# Reading a nanobody interface on a DUF1905 protein

The target is a DUF1905 domain-containing protein from Parasphingorhabdus, possibly just one domain of it. Its site combines a loop rich in glycine with aromatic side chains on neighbouring strands.

Target sequence: MSNHAYMITNELWTWTSENRRGNYHFLSVPDDIEKEIRTHAAVRRLELGLPTKRGWGAVKVEATIGKTVWQTSMFPGIDENAYVLPVKASVRKAEGIVVGNKVSCKLELL

Starting nanobody (VHH): QVQLQESGGGTVQPGGSLKLSCSAAPELLTIDYNMGWFRQAPGQEREFVAGINGFGGRTYYADSVKGRFTISRDNAMNAVYLQMNSVKAEDTAVYYCAAASYGSSGGSPSDVDYWGQGTQVTVSS

Predicted complex (target, then binder):
């Protein structure tokens, strides 16, 4: 069964944790796309007979930037309860993207 | 190596309070990990109780404990806490501290990367 793909285009931004233990890079997921993906995930779990349980709010996705495909999650961000997508260093290196670049990313629900 | 270690379990009367603590390895108190508590009563599967995200610190609660339990974290102490108030007989269980990578979403035991050893909470008259 083919999965619906969602496209986002946003600036890559960076955040350093309060304790400076980590420096992370994110794409923000637009609210309406985030809601569509979360609704799709809930329906898919119901269709597969999987139990619905409360958890930490992350949604597992396959992400594609340029030629690079990887598995990750989108999860609630800090300030606005908006969702964010982490873009790990190997992907940034492979695609030559840095903070401030506008990045197009395809998301498919896992 | 011990990544998570619970303490604070014991016997408490219905309506009483108890505070559980989880000592966590420092790398688990980062954006990469969500922290939480699960519990398991005899003959049942482990169930999600409460969670706190590494990114943003947003908290989540199972419906059965919402309004009675509070999860919190103290990064300086490398600790996660579960304040249990207004406890009921159905809260009797072994409570486990859990860490799951930020890719975990379902609140299932299979989403958890690290477990503590568990601490018994018994609610009895």
């Amino acid at each position: 069964m083919s999965n619906h793909a969602y496209m986002i285009t946003n600036e890559l931004w960076t955040w350093t944790s309060e304790n400076r233990r980590g420096n992370y890079h994110f794409l923000s997921v637009p609210d309406d796309i985030e809601k569509e993906i979360r609704t799709h995930a809930a329906v898919r779990r119901l269709e597969l007979g999987l139990p619905t349980k409360r958890g930490w709010g992350a949604v597992k996705v396959e992400a594609t930037i340029g030629k690079t495909v990887w598995q990750t999650s989108m999860f609630p961000g800090i300030d606005e309860n908006a969702y964010v997508l982490p873009v790990k260093a190997s992907v940034r290196k492979a695609e030559g993207i840095v903070v401030g670049n506008k990045v197009s990313c395809k998301l498919e629900l896992l | 190596q011990v990544q998570l270690q619970e303490s604070g379990g014991g016997t408490v009367q219905p309506g009483g309070s108890l505070k559980l603590s989880c000592s966590a390895a420092p790398e688990l108190l980062t954006i990469d990990y969500n922290m939480g508590w699960f519990r398991q009563a005899p003959g049942q599967e482990r169930e999600f109780v409460a969670g706190i995200n590494g990114f943003g610190g947003r908290t989540y609660y199972a419906d059965s404990v919402k309004g009675r339990f509070t999860i919190s974290r103290d990064n300086a102490m490398n600790a996660v806490y579960l304040q249990m108030n207004s406890v009921k007989a159905e809260d009797t269980a072994v409570y486990y501290c859990a860490a799951a990578s930020y890719g975990s979403s379902g609140g299932s035991p299979s989403d958890v990367d690290y477990w503590g050893q568990g601490t018994q909470v018994t609610v009895s008259s």

Every structure and binding effect described here is a computational prediction, not a measurement. Numbering is sequential along each chain, without an antibody scheme. Mutations are always in the binder, and each mutant is made from, and compared with, the best design so far, called the incumbent.

## CDR1 and CDR3 against the target's loop and strands

Binder M35 makes a backbone hydrogen bond to target W56, and binder S105 rests against target A58. Is M35V with S105A favourable for binding?

No, the pair is predicted to be unfavourable. It yields no reliable pose, so the loss cannot be traced to either mutation.

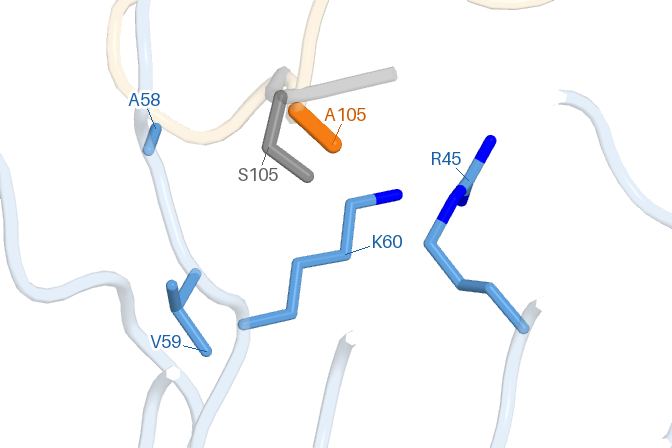
S105A near target R45, A58 and K60, with the old side chain gray, the new one orange and target residues blue. Each close-up shows one of several predicted models, with close polar atoms joined by dashes; the text follows the consensus of the predictions, so the two can differ.

Would I31F with S105K mature affinity, given that I31 packs against target W15, Y24 and F26, and S105 against target A58?

No, predicted affinity erodes sharply, and the model cannot place the binder with confidence. Both side chains grow, so crowding is possible at either.

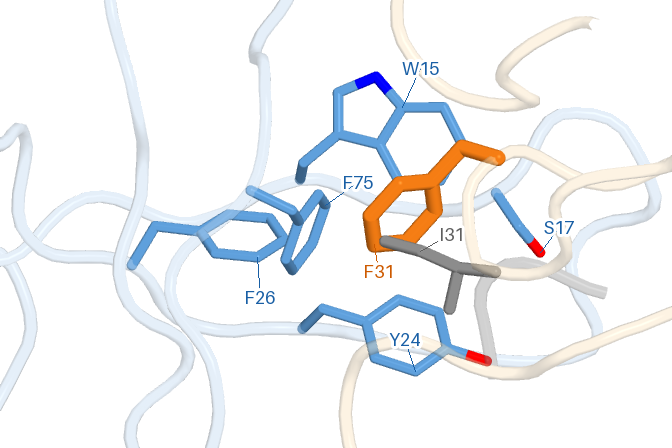
I31F beside target W15, Y24, F26 and F75.

G103 hydrogen-bonds through its backbone to target S73, while G106 grazes target K53, R54 and G55. How should G103A with G106K rank?

Below the incumbent, in the prediction, and without a dependable pose. Lysine may be repelled by this positively charged stretch, or CDR3 may miss the flexibility of its glycines.

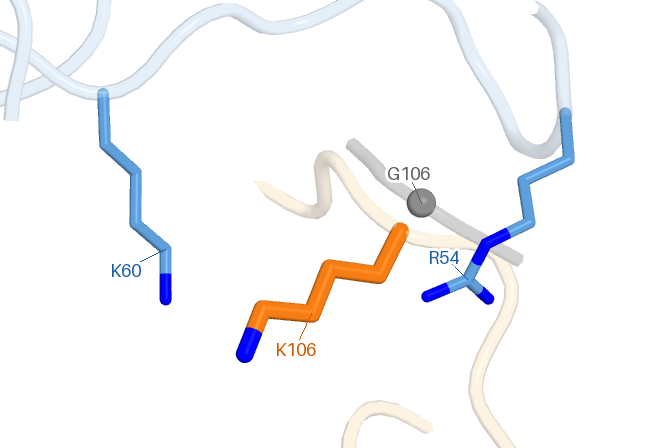
G106K near target R54 and K60.

Does S105F alone hurt binding, replacing the serine that lies against target A58?

Yes, predicted binding suffers badly. No trustworthy pose emerges, but a plausible reading is that this CDR3 struggles to seat a large ring so close to the target's loop.

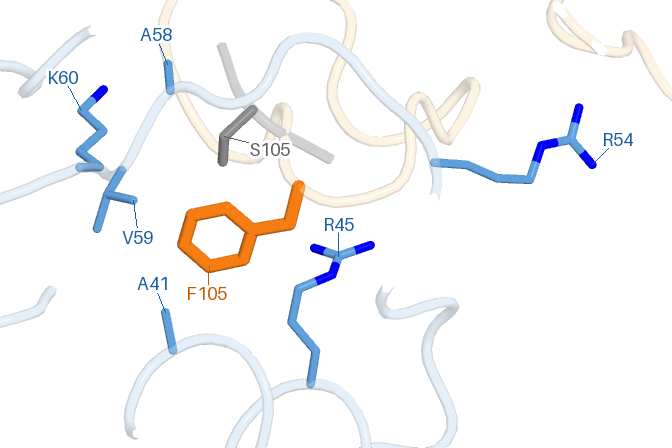
S105F among target R45, R54, A58 and K60.

A100 packs against target W56. Would you expect A100V to help the binder engage?

No, it should hinder engagement, and the modelled placement becomes uncertain. Valine adds just two methyl groups, which suggests there is little spare room beside the tryptophan.

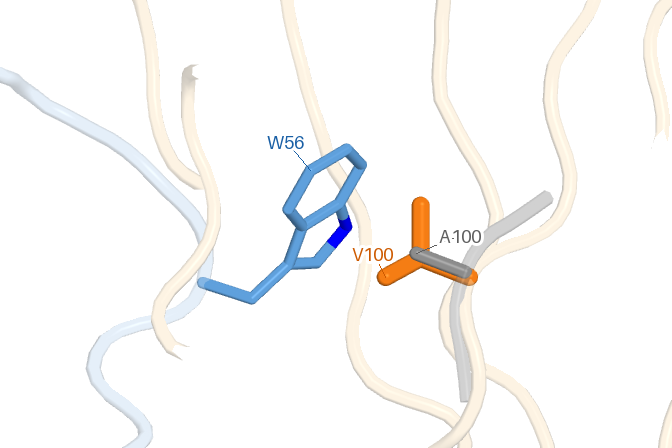
A100V next to target W56.

I31 sits against target W15, Y24 and F26, and S104 only brushes target W56 and A58. Is I31M with S104D a favourable change?

No, it is computed to be unfavourable, with no clear pose. Flexible methionine may fit the aromatic patch less well than isoleucine, though the new negative charge could equally be responsible.

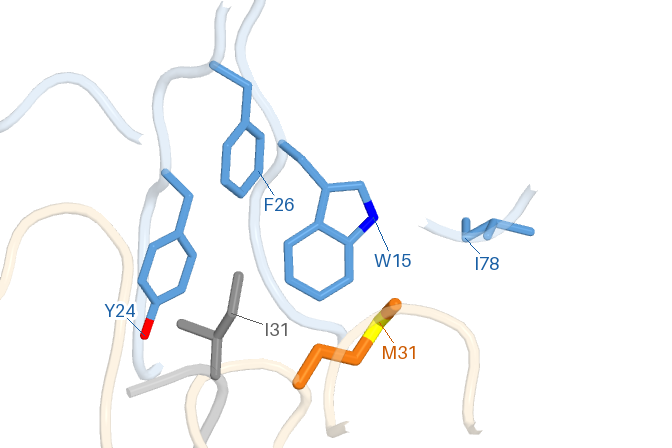
I31M beside target W15, Y24, F26 and I78.

## Around the target's W56 loop

Y60 lies along target G55, W56 and G57, while G107 scarcely reaches target R54 and G55. Would Y60F with G107L mature affinity?

Yes, predicted affinity improves, and this mutant becomes the incumbent. F60 keeps the tyrosine's contacts and adds target P76. L107 packs against target R45, K53 and R54, whose long side chains offer hydrocarbon surface beneath their charged tips.

Elsewhere, binder R58 hydrogen-bonds to the backbone of target E80, binder S105 forms a backbone-to-backbone bond with target W56, and binder V112 packs against that tryptophan. A snugger fit around the loop probably explains the gain, though this pair cannot apportion the credit.

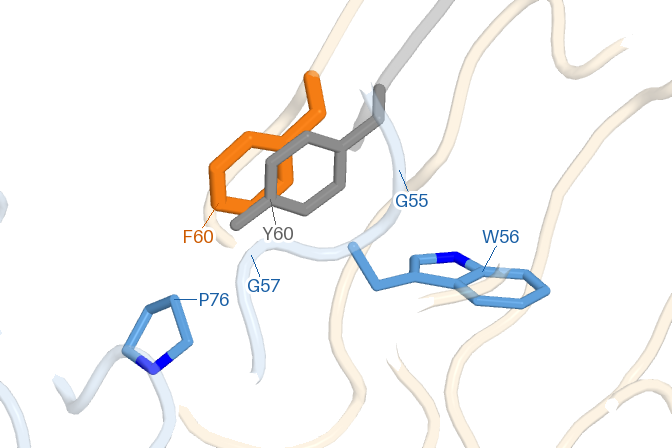
Y60F against target G55, W56, G57 and P76.

G36 makes only glancing contact with target W56. Where should G36L rank?

Far below the incumbent in predicted binding, with no credible pose. A light contact need not mean an empty pocket: leucine may collide with the tryptophan or disturb the nanobody's own packing.

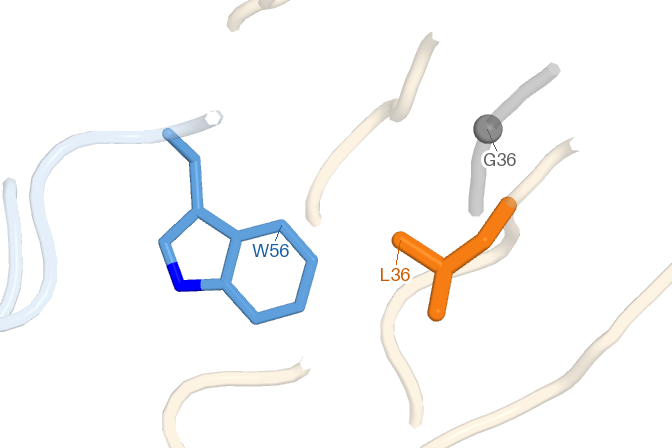
G36L next to target W56.

In the incumbent, T30 just skims target N19 and A100 packs against target W56. Does T30S with A100W hurt binding?

Yes, modelled binding suffers greatly, and the pose is unresolved. The tryptophan is the likelier culprit, since even valine fares poorly at position 100, but T30S is not tested alone.

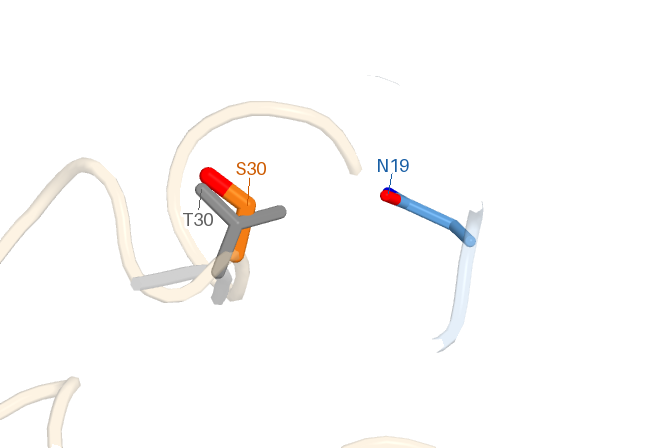
T30S near target N19, with the mutant laid onto the earlier design's pose.

N53 packs against target W56 and hydrogen-bonds to its backbone, while G103 has its backbone bond to target S73. Would you expect N53R with G103Y to help?

Yes, it should help, and both mutations are carried forward in a new incumbent. R53 keeps the bond to the target's W56 backbone and now packs against target F75 and P76. Y103 retains the bond to target S73. Binder F55 gives up target F75 and V84, and binder F60 gives up target P76.

Arginine's length may let it bridge two parts of the site, but its contribution is not separated from the tyrosine's.

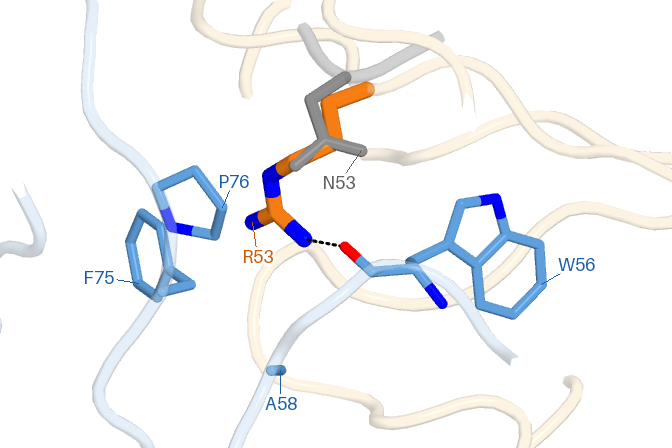
N53R among target W56, A58, F75 and P76.

I31 now packs against target W15 and Y24, and G36 lies at the fringe of target W56. Are I31L and G36A together favourable?

No, the prediction is strongly unfavourable and offers no firm pose. Both look conservative, but leucine branches differently from isoleucine, and position 36 may lack room for even a methyl group.

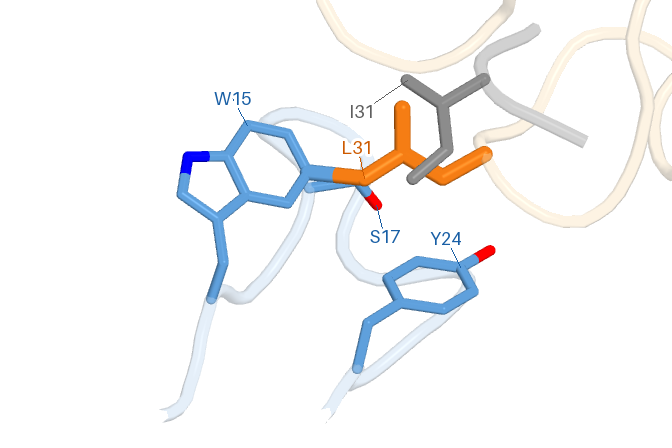
I31L beside target W15, S17 and Y24.

## CDR2 and CDR3 around the target's F75 and W56

Y102 packs against target F75 and P86, and D111 forms a salt bridge with target K60. Would Y102F with D111N mature affinity?

No, computed affinity erodes steeply. F102 holds only target F75, and N111 finds no stable partner. Despite a few gains in CDR2, binder M35 and F38 lose their contacts with target W56. Removing the charge pair may loosen the whole interface, although the missing hydroxyl could also matter.

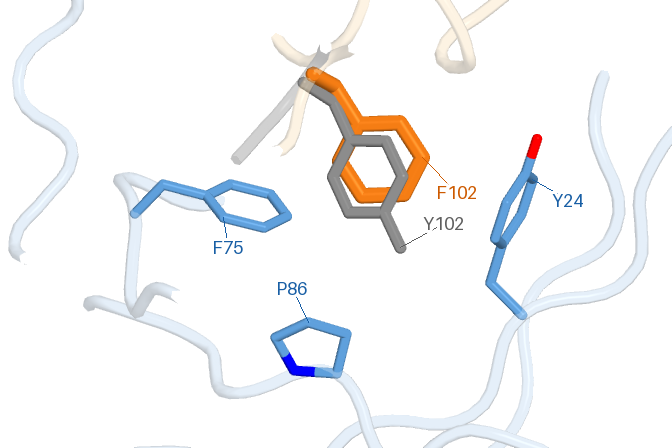
Y102F near target Y24, F75 and P86.

F60 covers target G55, W56 and G57. How should the reversion F60Y rank?

Below the incumbent, by prediction. Tyrosine keeps those contacts and even adds a hydrogen bond to the backbone of target W56. However, binder R58 loses its bond to target E80, binder D63 its salt bridge with target R54, and binder L107 its contact with target K53.

Accommodating the hydroxyl seems to cost more than the new bond returns. This single mutation shows that the predictions prefer phenylalanine here.

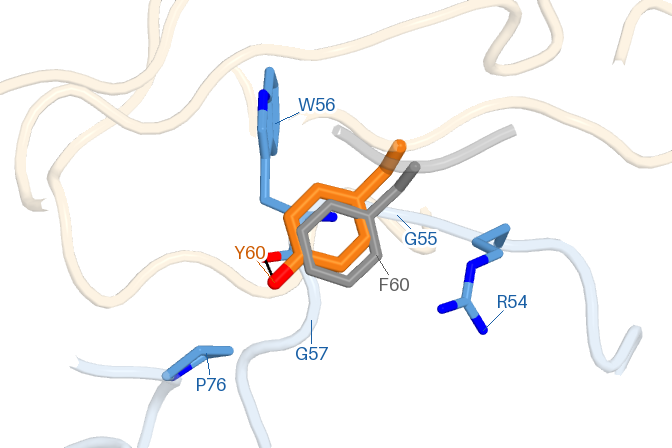
F60Y against target R54, G55, W56, G57 and P76.

M35 and R53 both hydrogen-bond to target W56, and R53 also packs against target F75 and P76. Does M35V with R53N hurt binding?

Yes, binding is predicted to suffer. Both hydrogen bonds survive, but asparagine does not reach target F75 or P76. Binder F55 picks up target F75, and binder R58 gains contacts with target D79 and E80, apparently without compensating. This fits a useful role for arginine, though M35V clouds the comparison.

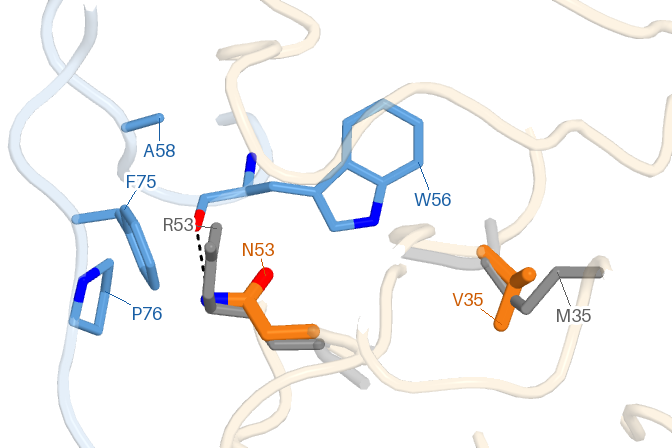
R53N and M35V, with target W56, A58, F75 and P76.

R53 links the target's W56 backbone to its F75 and P76, while L107 packs against target K53 and R54. Would you expect R53N with L107F to help?

No, it should hinder engagement severely. N53 merely packs against target W56, without the hydrogen bond. F107 touches target R45 and R54 but not K53, and binder D63 loses its salt bridge with target R54. A rigid ring may suit these flexible side chains less well than leucine, adding to any cost of losing the arginine.

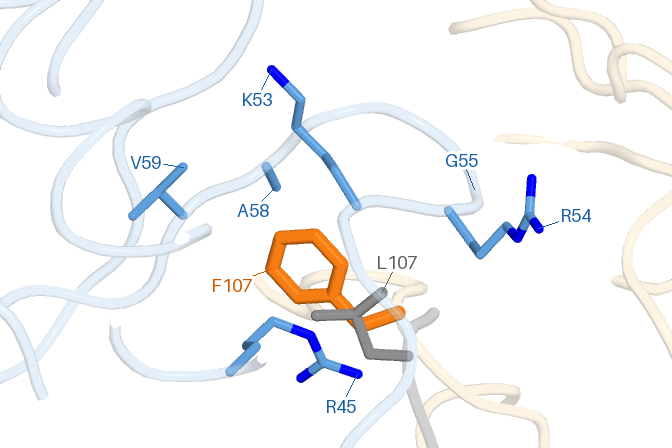
L107F among target R45, K53, R54 and G55.

M35 has its backbone bond to target W56, and Y102 packs against target F75 and P86. Is M35W with Y102E favourable?

No, it is predicted to be highly unfavourable, and no convincing pose forms. Glutamate would put a charge against nonpolar surface, while tryptophan could crowd the base of CDR1.

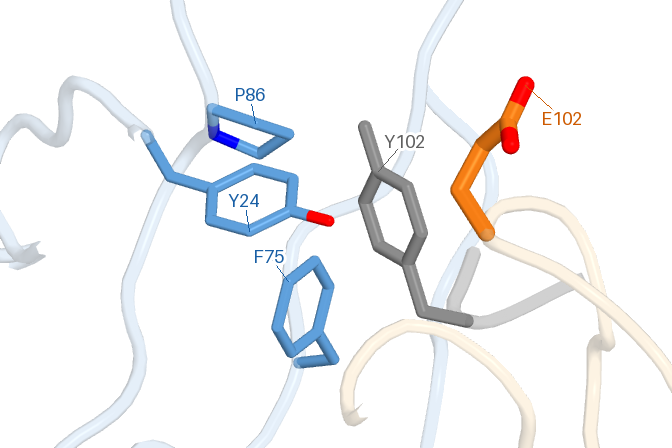
Y102E near target Y24, F75 and P86, with the mutant laid onto the earlier design's pose.

D32 hydrogen-bonds to target Y24, and R53 contacts target W56, F75 and P76. Would D32F with R53Q mature affinity?

No, predicted affinity falls a long way, leaving the binder's position in doubt. Phenylalanine cannot make aspartate's side-chain hydrogen bonds, and glutamine is shorter than arginine and uncharged. Either could account for the drop.

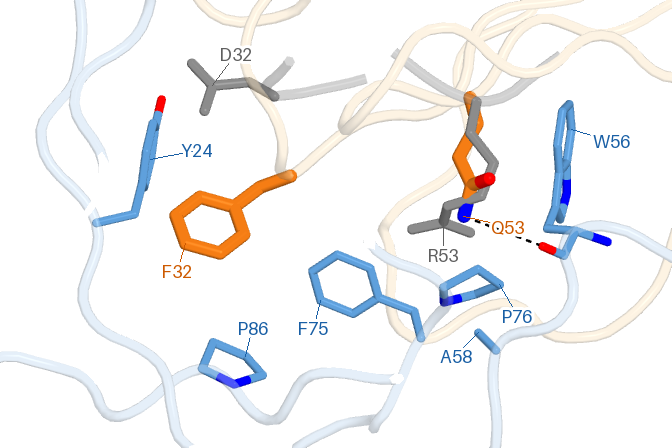
R53Q and D32F, with target Y24, W56, F75 and P76.

Y102 rests on target F75 and P86, and S105 pairs backbone to backbone with target W56. Where should Y102M with S105Y rank?

Below the incumbent in the model. M102 keeps only target F75. Y105 packs against target R45 and makes backbone bonds with target W56 and G57, while binder R53 gains a salt bridge with target E80. Yet binder M35 and F38 lose target W56, and binder F48 loses target R54. The new contacts seem to come at the expense of the established grip on the loop.

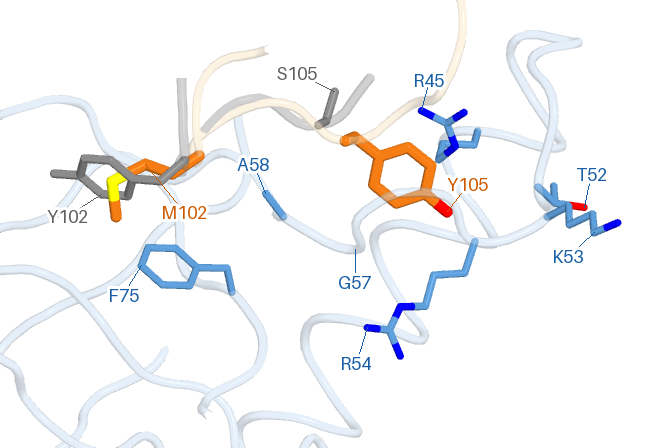
S105Y and Y102M, with target R45, R54, G57, A58 and F75.

F55 packs against target W15, F26, G77 and I78. Does F55I hurt binding?

No, it is predicted to help, and the mutant becomes the incumbent. I55 keeps target W15 and F26 and trades target G77 and I78 for Y24 and F75. Binder I31 also gains target S17 and G22. The smaller, branched side chain probably nests better among the aromatic rings and lets CDR1 settle closer.

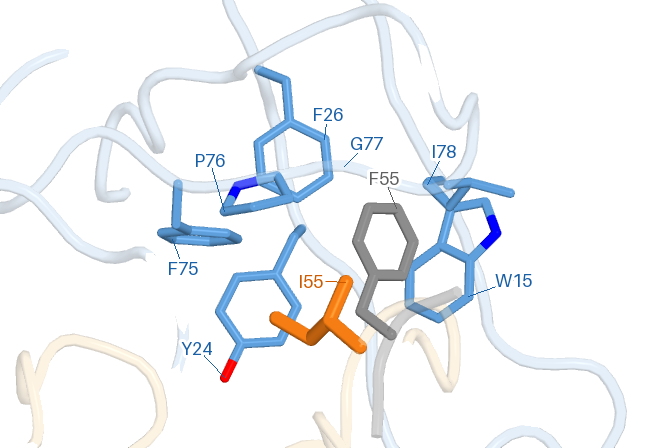
F55I among target W15, Y24, F26, F75, G77 and I78.

## The whole interface

The best design carries N53R, F55I, Y60F, G103Y and G107L. Its predicted binding is far better than the starting nanobody's, and its interface is modelled with confidence.

Best sequence: QVQLQESGGGTVQPGGSLKLSCSAAPELLTIDYNMGWFRQAPGQEREFVAGIRGIGGRTFYADSVKGRFTISRDNAMNAVYLQMNSVKAEDTAVYYCAAASYYSSGLSPSDVDYWGQGTQVTVSS

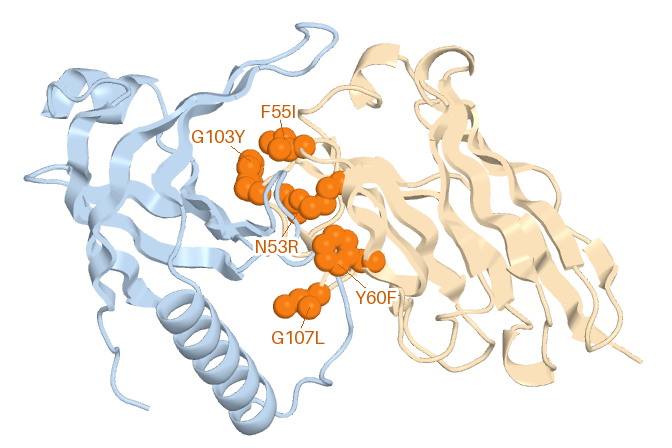
The complete complex, with the target pale blue, the binder pale orange and side chains that differ from the start as orange spheres.

The predictions favour a binder that closely surrounds target W56. Binder N34, F38, F48, F60, A100 and V112 pack against it, while M35, R53 and S105 hydrogen-bond to it. Around this loop they prefer glycine at binder position 36, alanine at 100, serine at 105 and phenylalanine over tyrosine at 60.

On the target's aromatic patch of W15, Y24, F26 and F75, they favour branched hydrophobic side chains, with isoleucine at binder positions 31 and 55. Several other preferences rest on paired mutations and are less certain: R53 reaching target F75 and P76, Y102 covering target F75 and P86, L107 lying along target R45, K53 and R54, D32 bonding to target Y24, and D111 pairing with target K60. Y103 is retained, but its side chain has no demonstrated role.

The predictions argue against added bulk at binder positions 36, 100 and 105, and against trading the established contacts around target W56 for new hydrogen bonds or salt bridges.